Scientist: The binder covers a helical face of its target, plus the N-terminal tail and a nearby loop. The target is a CopG family ribbon-helix-helix protein from an Anaerolineae bacterium, and the binder is a nanobody.

Target: MKMAEATRQLNIRIPESLIEELERIATEEQMDRTSVARKLLIEGVHRWRLAHALRLYEQGRITKERAAEMAGVSIYEILDELRQRGTVAQYGLEELREDLTLLRQRYRSK

Starting nanobody: DVQLVESGGGLVQAGGSLRVSCAASGRTDDIKTVGWFRQAPGKEREFVAAIILSYDLTYYADSVKGRFTISRDSAKNTVYLQMNSLKPEDTAVYYCAAGHYRSFFLVRREYGYQYWGQGTQVTVSS

In silico complex, binder last:
Amino acid sequence: MKMAEATRQLNIRIPESLIEELERIATEEQMDRTSVARKLLIEGVHRWRLAHALRLYEQGRITKERAAEMAGVSIYEILDELRQRGTVAQYGLEELREDLTLLRQRYRSK
Amino acid sequence: DVQLVESGGGLVQAGGSLRVSCAASGRTDDIKTVGWFRQAPGKEREFVAAIILSYDLTYYADSVKGRFTISRDSAKNTVYLQMNSLKPEDTAVYYCAAGHYRSFFLVRREYGYQYWGQGTQVTVSS
């Protein structure tokens, strides 16, 4: 089983009001402030990676499969994001048929 | 190539505590995330908790937040779920799952996990 990755210090200054927000979040989530900040930063990097991959897909530069690979998620997560965003302008007819088949399988097997 | 074995289930009174364990063996280097799911009779399996190992990040279903704690012992290739303040509604078979992704987008999704244990029964009586 993998150990946690080695860490290095990141030295940044942030606004006082954001510190206060982190403290409020820490109380609500029952975490310490440093753990909240670290978690949100890691999630932010992952959100950026997903958004970047989706932009490249929407520009026609990569496939849905490559976007999933770049974002480190499954193809189902890419399809969910496209559905939630309402982004359909880059679909061809055959791609749409394939996506609908995958979604029907997901919901039908529930 | 990865085997997961749950243990530690049993019968406990409401308000009590129980710790379940998930021991991993085989090619454990490929495991990035370990999750706990549960299935009550007549219900669909639902997410309980997960840990992304390399980040040491934890996630919980709202229904268990504040009562359950996921942890790990990497030297023993084991992940634990400490369950406190147990309720009859927590009665279920608890499954350990392991997956290749380390993205928080997938920790709550069954399809984020490629390996599954056999489950351990937890019964909470009133």

Colleague: Every structure and outcome here is computed, and none is measured. Numbering is sequential along each chain, with no antibody scheme. Each step edits the template, the best nanobody so far.

Scientist: The first step is Leu57Ile in CDR2. Is binding lost?

Colleague: No, it's predicted to be preserved. Both side chains rest against the target's Lys39 and Ile42, so moving the branch seems to matter little. The template stays.

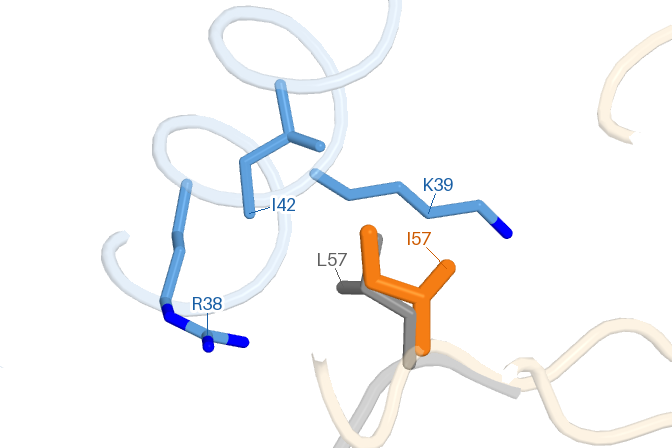
Leu57Ile near the target's Arg38, Lys39 and Ile42, with the old side chain gray, the new one orange and target residues blue. Only one of the repeated predictions is pictured each time, with dashes for its possible hydrogen bonds; the discussion ignores those that don't recur across predictions.

Scientist: Is Tyr55Leu with Leu57Val, both in CDR2, better, worse or the same?

Colleague: Far worse, by prediction, so both are dropped. The template's Tyr55 lies against the target's Ile42 and His46 and hydrogen-bonds to that histidine. The variant has no reliable placement; shrinking two neighbors may leave too little to cover the helix.

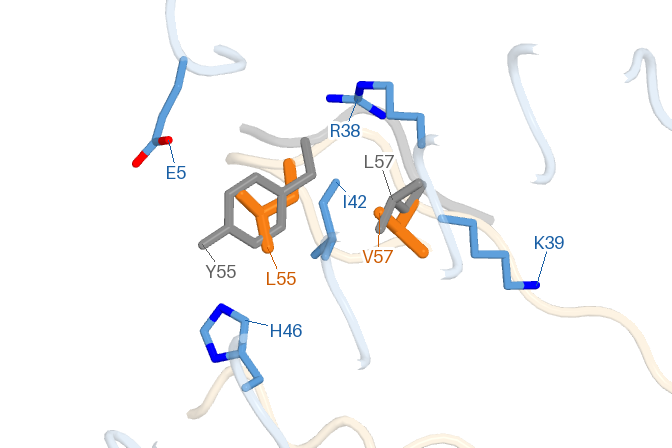
Tyr55Leu and Leu57Val with the target's Glu5, Arg38, Lys39, Ile42 and His46.

Scientist: Does Ser54Thr in CDR2 with Arg102Tyr in CDR3 make a stronger binder?

Colleague: Yes, stronger in the prediction, and it becomes the template. Thr54 keeps serine's packing and backbone hydrogen bond with the target's Glu5. Position 102 trades a salt bridge to Glu5 for a ring against the target's His46, while the binder's Asp29 picks up the target's Met1 and Lys2. The aromatic contact may help, but neither edit can be credited alone.

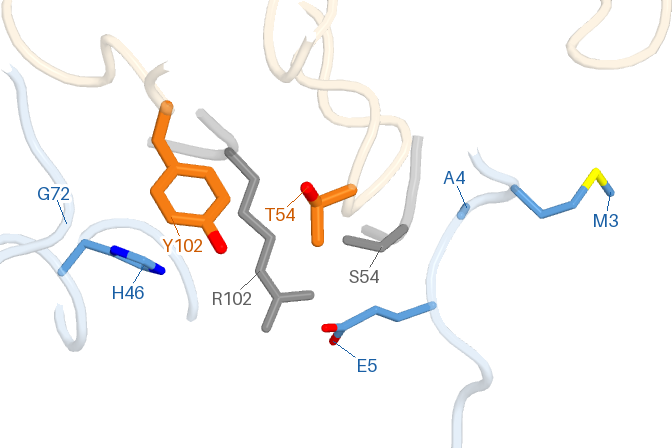
Ser54Thr and Arg102Tyr with the target's Met3, Ala4, Glu5, His46 and Gly72.

Scientist: Is binding lost with Leu57Tyr and, in CDR3, Phe105Leu?

Colleague: Yes, predicted binding declines sharply, and the template stays. Its Phe105 spans the target's His46, Arg47, Leu50 and Glu77. Leucine may cover that patch poorly, or tyrosine may crowd position 57, but the variant's position is too uncertain to tell.

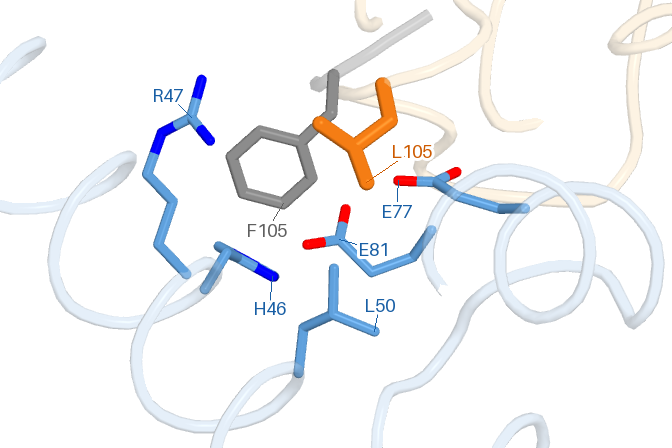
Phe105Leu with the target's His46, Arg47, Leu50, Glu77 and Glu81.

Scientist: How does Tyr55Leu alone compare with the template?

Colleague: It's predicted to be far worse, and is dropped. Leu55 keeps the backbone hydrogen bond to the target's Arg38 but loses the packing on Ile42 and His46 and the bond to His46. This isolates position 55, and suggests leucine lacks the reach and polar tip that serve tyrosine there.

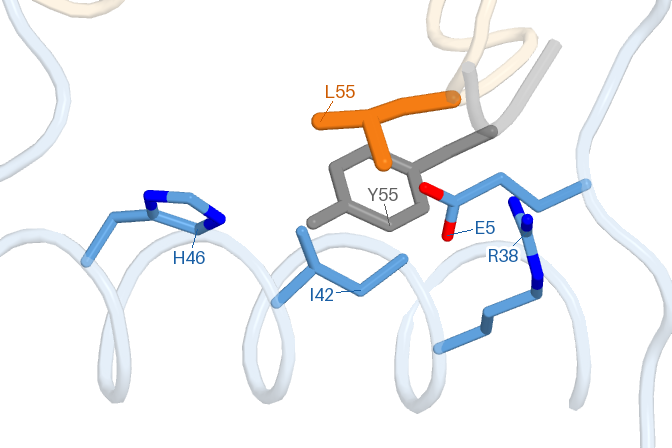
Tyr55Leu with the target's Glu5, Arg38, Ile42 and His46.

Scientist: Is the variant with Leu57Ser and, in CDR3, Gln114Ser a stronger binder?

Colleague: No, it's modelled as much weaker, with no dependable pose, so we keep the template. The binder's Gln114 has no consistent target contact. That makes position 57 the likelier cause, since small, polar serine can hardly replace leucine against the target's Lys39 and Ile42.

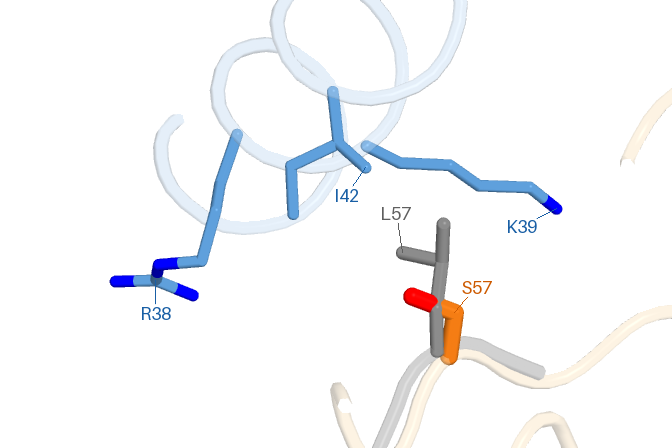
Leu57Ser with the target's Arg38, Lys39 and Ile42.

Scientist: Do Tyr55Phe and, in CDR3, Ser103Arg cost any binding?

Colleague: Yes, a great deal in the prediction, so neither is kept. Phe55 still lies against the target's Ile42 and His46 but has no hydroxyl to bond to His46. Arg103 forms a salt bridge with the target's Glu77, which serine only grazes. The missing hydroxyl may matter, or arginine's bulk may disturb CDR3, whose Phe105 leaves the target's Leu50.

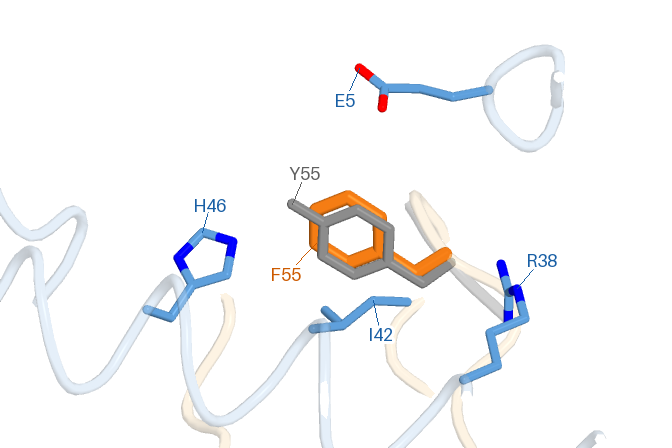
Tyr55Phe with the target's Glu5, Arg38, Ile42 and His46.

Scientist: Is Thr54Asp better, worse or the same?

Colleague: About the same, as computed, and Thr54 stays. Aspartate puts a negative charge near the target's Glu5, yet the packing and backbone hydrogen bond persist. A bond between backbones may explain why the side chain has some freedom.

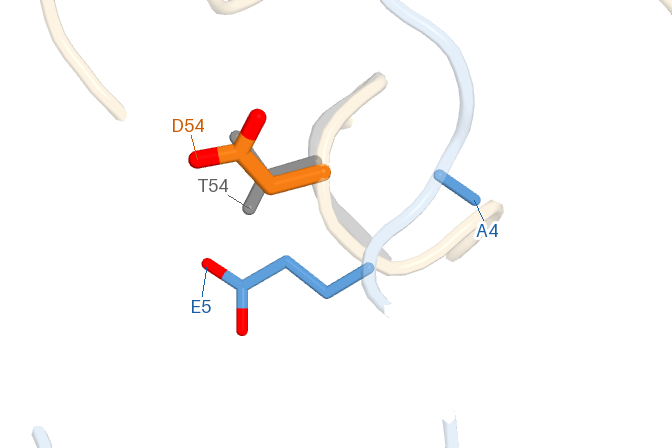
Thr54Asp with the target's Ala4 and Glu5.

Scientist: Does Tyr55Asp with Asp56Asn in CDR2 bind more strongly?

Colleague: No, far more weakly by prediction, and both are dropped. The binder's Asp56 only brushes the target's Ala4. The variant can't be placed reliably, but I suspect position 55, where a short, charged group replaces the ring covering the target's Ile42 and His46.

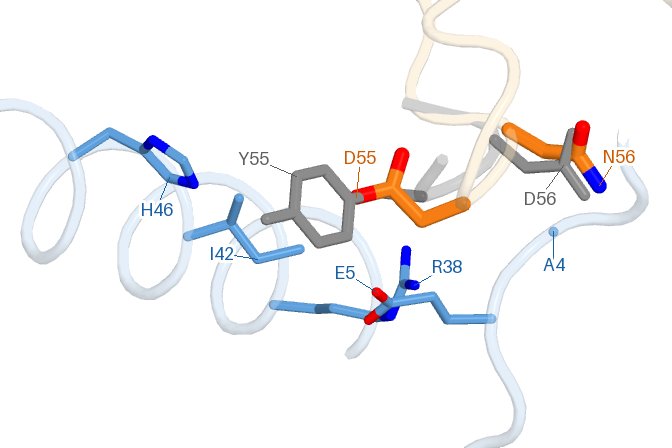
Tyr55Asp and Asp56Asn, laid onto the earlier design's pose, with the target's Ala4, Glu5, Arg38, Ile42 and His46.

Scientist: Is binding lost when Thr54Asp comes with Leu106Asp in CDR3?

Colleague: No, predicted binding holds about level, and the template is unchanged. Asp54 behaves as before. Asp106 touches the target's Glu77, as leucine does, despite the like charges of Glu77 and Asp80. The binder's Tyr102 gains a backbone hydrogen bond with the target's Gly72, which may offset the repulsion.

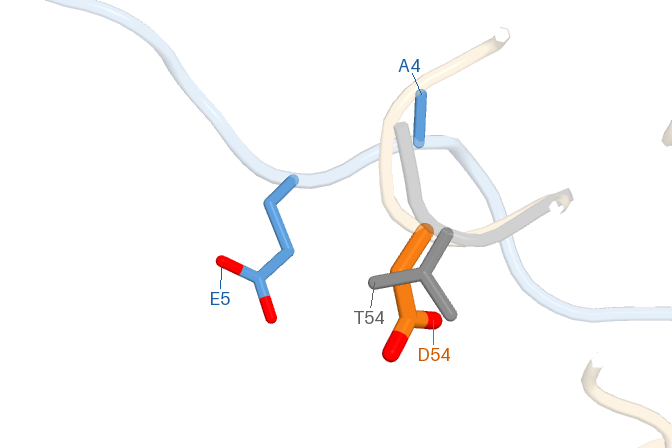
Thr54Asp with the target's Ala4 and Glu5.

Scientist: Where does Tyr59Lys in CDR2, with Leu106Ile, stand against the template?

Colleague: Far worse in the prediction, with no settled pose, so it's discarded. The template's Tyr59 rests on the target's Lys39 and Glu43 and hydrogen-bonds to Glu43. Lysine might pair with that glutamate, but it gives up the ring and brings positive charge near Lys39. That seems likelier to hurt than the modest change at 106.

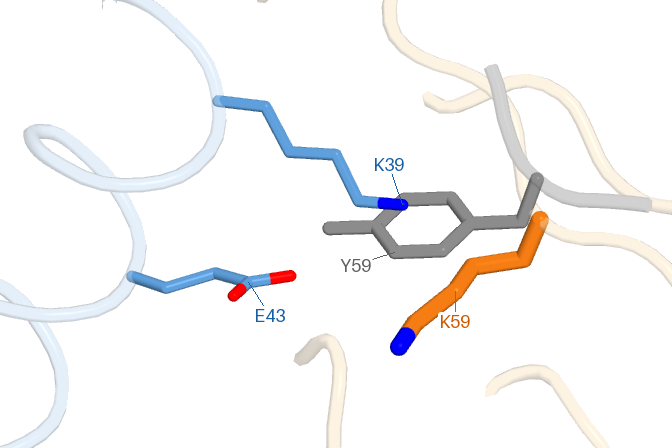
Tyr59Lys with the target's Lys39 and Glu43.

Scientist: Is Tyr55Met with Leu57Pro a stronger binder?

Colleague: No, it's expected to be much weaker, and the template stands. There's no trustworthy pose to inspect. Methionine lacks the ring and hydroxyl that meet the target's His46, and proline may bend CDR2 away from the target's Lys39 and Ile42.

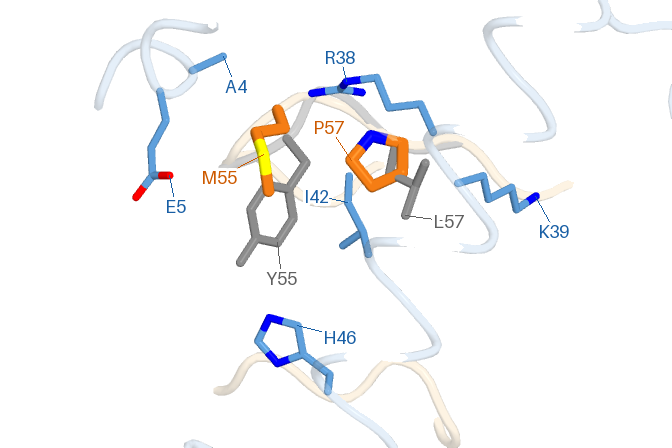
Tyr55Met and Leu57Pro, laid onto the earlier design's pose, with the target's Ala4, Glu5, Arg38, Lys39, Ile42 and His46.

Scientist: Is binding lost with Leu106Ser?

Colleague: No, a gain is predicted, and this becomes the template. Leucine merely leans on the target's Glu77, whereas serine hydrogen-bonds to it. The backbone bond from the binder's Tyr102 to the target's Gly72 appears again. Since it also comes with Asp106, without an overall gain, a neutral hydrogen-bond donor seems the better match for this acidic patch.

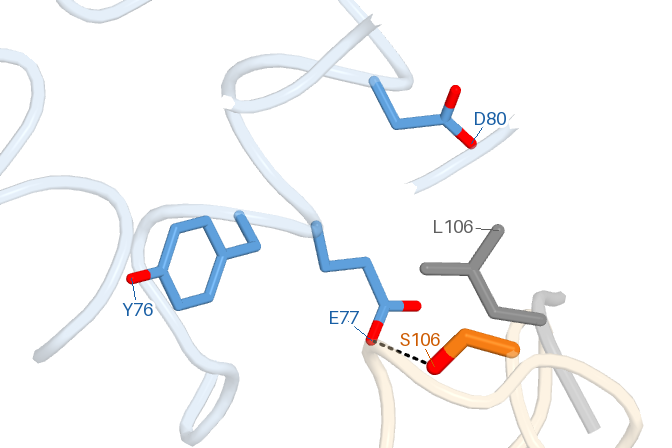
Leu106Ser with the target's Tyr76, Glu77 and Asp80.

Scientist: Is Tyr59Arg with Arg109Tyr in CDR3 better, worse or the same?

Colleague: Far worse, as modelled, and neither edit survives. The binder's Arg109 only skims the target's Lys110, and the variant has no reliable placement. As with lysine, a positive side chain at 59 may be a poor substitute for tyrosine between the target's Lys39 and Glu43, though both cases include another edit.

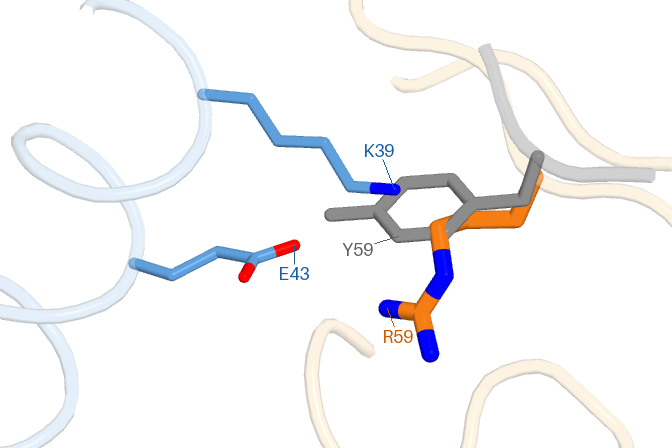
Tyr59Arg with the target's Lys39 and Glu43.

Scientist: Does Glu110Pro in CDR3 make a stronger binder?

Colleague: No, a roughly equivalent one by prediction, so Glu110 stays. Its salt bridge with the target's Arg108 disappears, and proline makes no lasting contact. That pairing, away from the main surface, apparently contributes little.

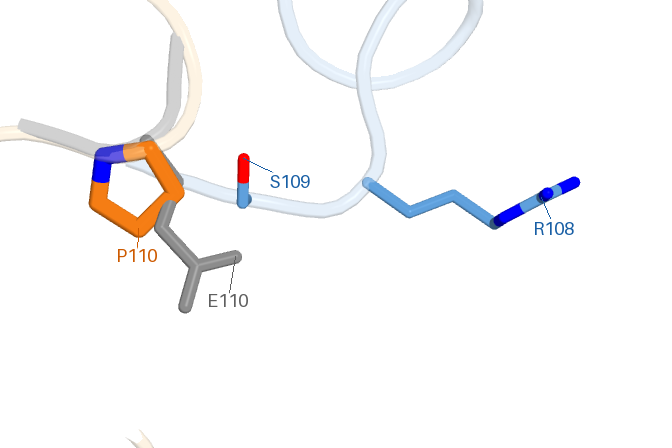
Glu110Pro with the target's Arg108 and Ser109.

Scientist: Is binding lost with Leu57Ile and Ser103Thr together?

Colleague: No, predicted binding improves, and both enter the template. Ile57 covers the target's Lys39 and Ile42 as leucine does, and Thr103, like serine, hardly reaches the target's Glu77. The contacts don't explain the gain. Leu57Ile alone is neutral on the starting design, but the background has changed, so threonine can't take sole credit.

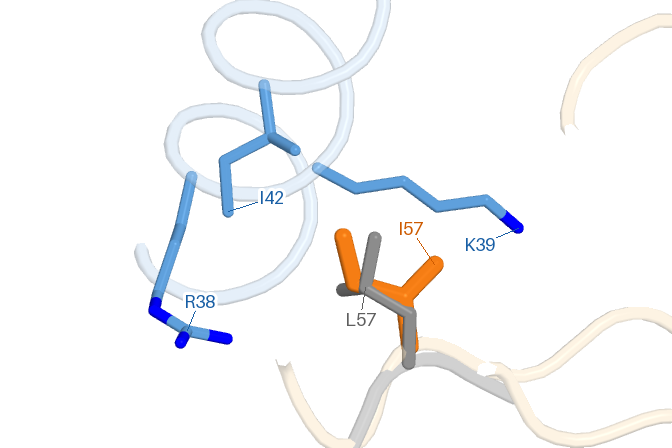
Leu57Ile with the target's Arg38, Lys39 and Ile42.

Scientist: How does Tyr55Trp with Tyr102Asn compare?

Colleague: It's predicted to be worse, and we keep the template. Trp55 still covers the target's Ile42 and His46, but its side-chain hydrogen bond goes to the target's Glu5 instead of His46. Asn102 loses tyrosine's packing on His46 and its backbone bond to the target's Gly72. Both edits take something from His46, so either could be responsible.

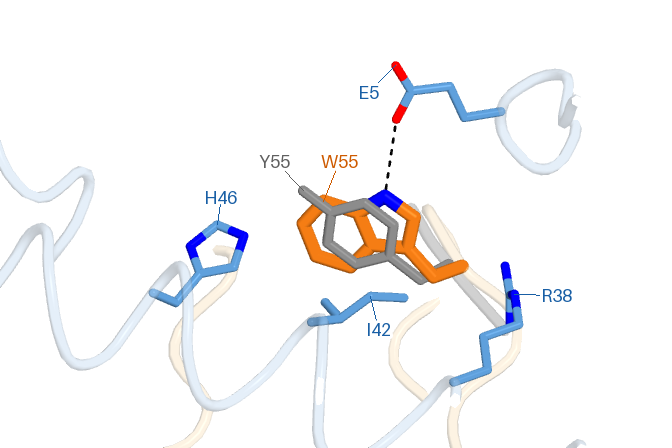
Tyr55Trp with the target's Glu5, Arg38, Ile42 and His46.

Scientist: Is Phe104Pro in CDR3 a stronger binder?

Colleague: No, weaker in the prediction, so Phe104 stays. Its ring lies across the target's Ile42, Glu43 and His46, while proline touches Glu43 and Arg47. Some binder contacts with the target's Met1 and Lys2 also go. Uncovering Ile42 and His46 is a plausible cause, as is proline's constraint on the loop.

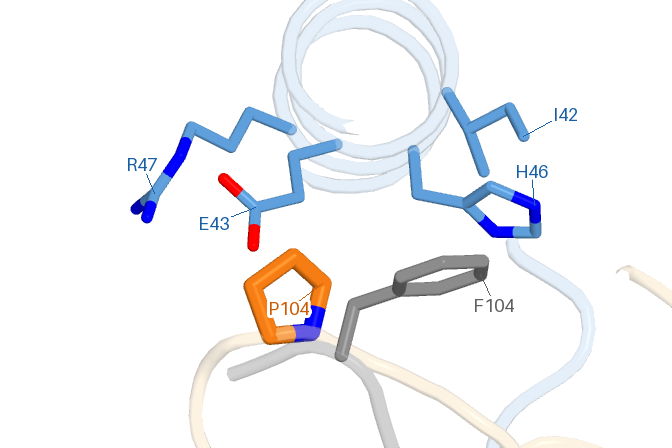
Phe104Pro with the target's Ile42, Glu43, His46 and Arg47.

Scientist: Which design is best overall?

Colleague: The one carrying Ser54Thr, Leu57Ile, Arg102Tyr, Ser103Thr and Leu106Ser. It's predicted to bind far better than the start, with a confidently modelled interface.

Final nanobody: DVQLVESGGGLVQAGGSLRVSCAASGRTDDIKTVGWFRQAPGKEREFVAAIILTYDITYYADSVKGRFTISRDSAKNTVYLQMNSLKPEDTAVYYCAAGHYYTFFSVRREYGYQYWGQGTQVTVSS

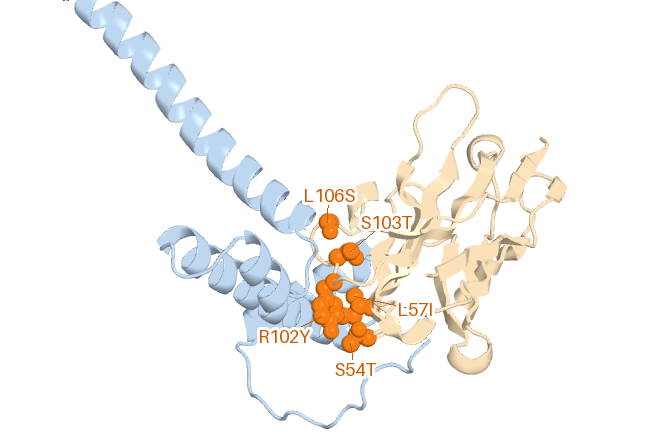
The whole final complex, with the target pale blue, the binder pale orange and side chains that differ from the start as orange spheres.

Scientist: So what does this target want from a binder?

Colleague: The predictions favor aromatic rings around the target's Ile42 and His46, supplied by the binder's Tyr55, Tyr102, Phe104 and Phe105. Single edits support Tyr55 and Phe104 most directly. They also favor leucine or isoleucine at binder position 57, against the target's Lys39 and Ile42, and tyrosine at 59, bonding to the target's Glu43. At 106, a small neutral donor suits the target's Glu77.

The target's tail is held largely through its backbone, by CDR1, CDR2 and nearby framework residues, and binder positions 54 and 110 tolerate the changes tried. The predictions argue against replacing Tyr55, putting proline at 104 and, less certainly because those edits come in pairs, shrinking 57 or putting positive charge at 59. Here, keeping the rings and their hydrogen bonds appears to matter more than adding salt bridges.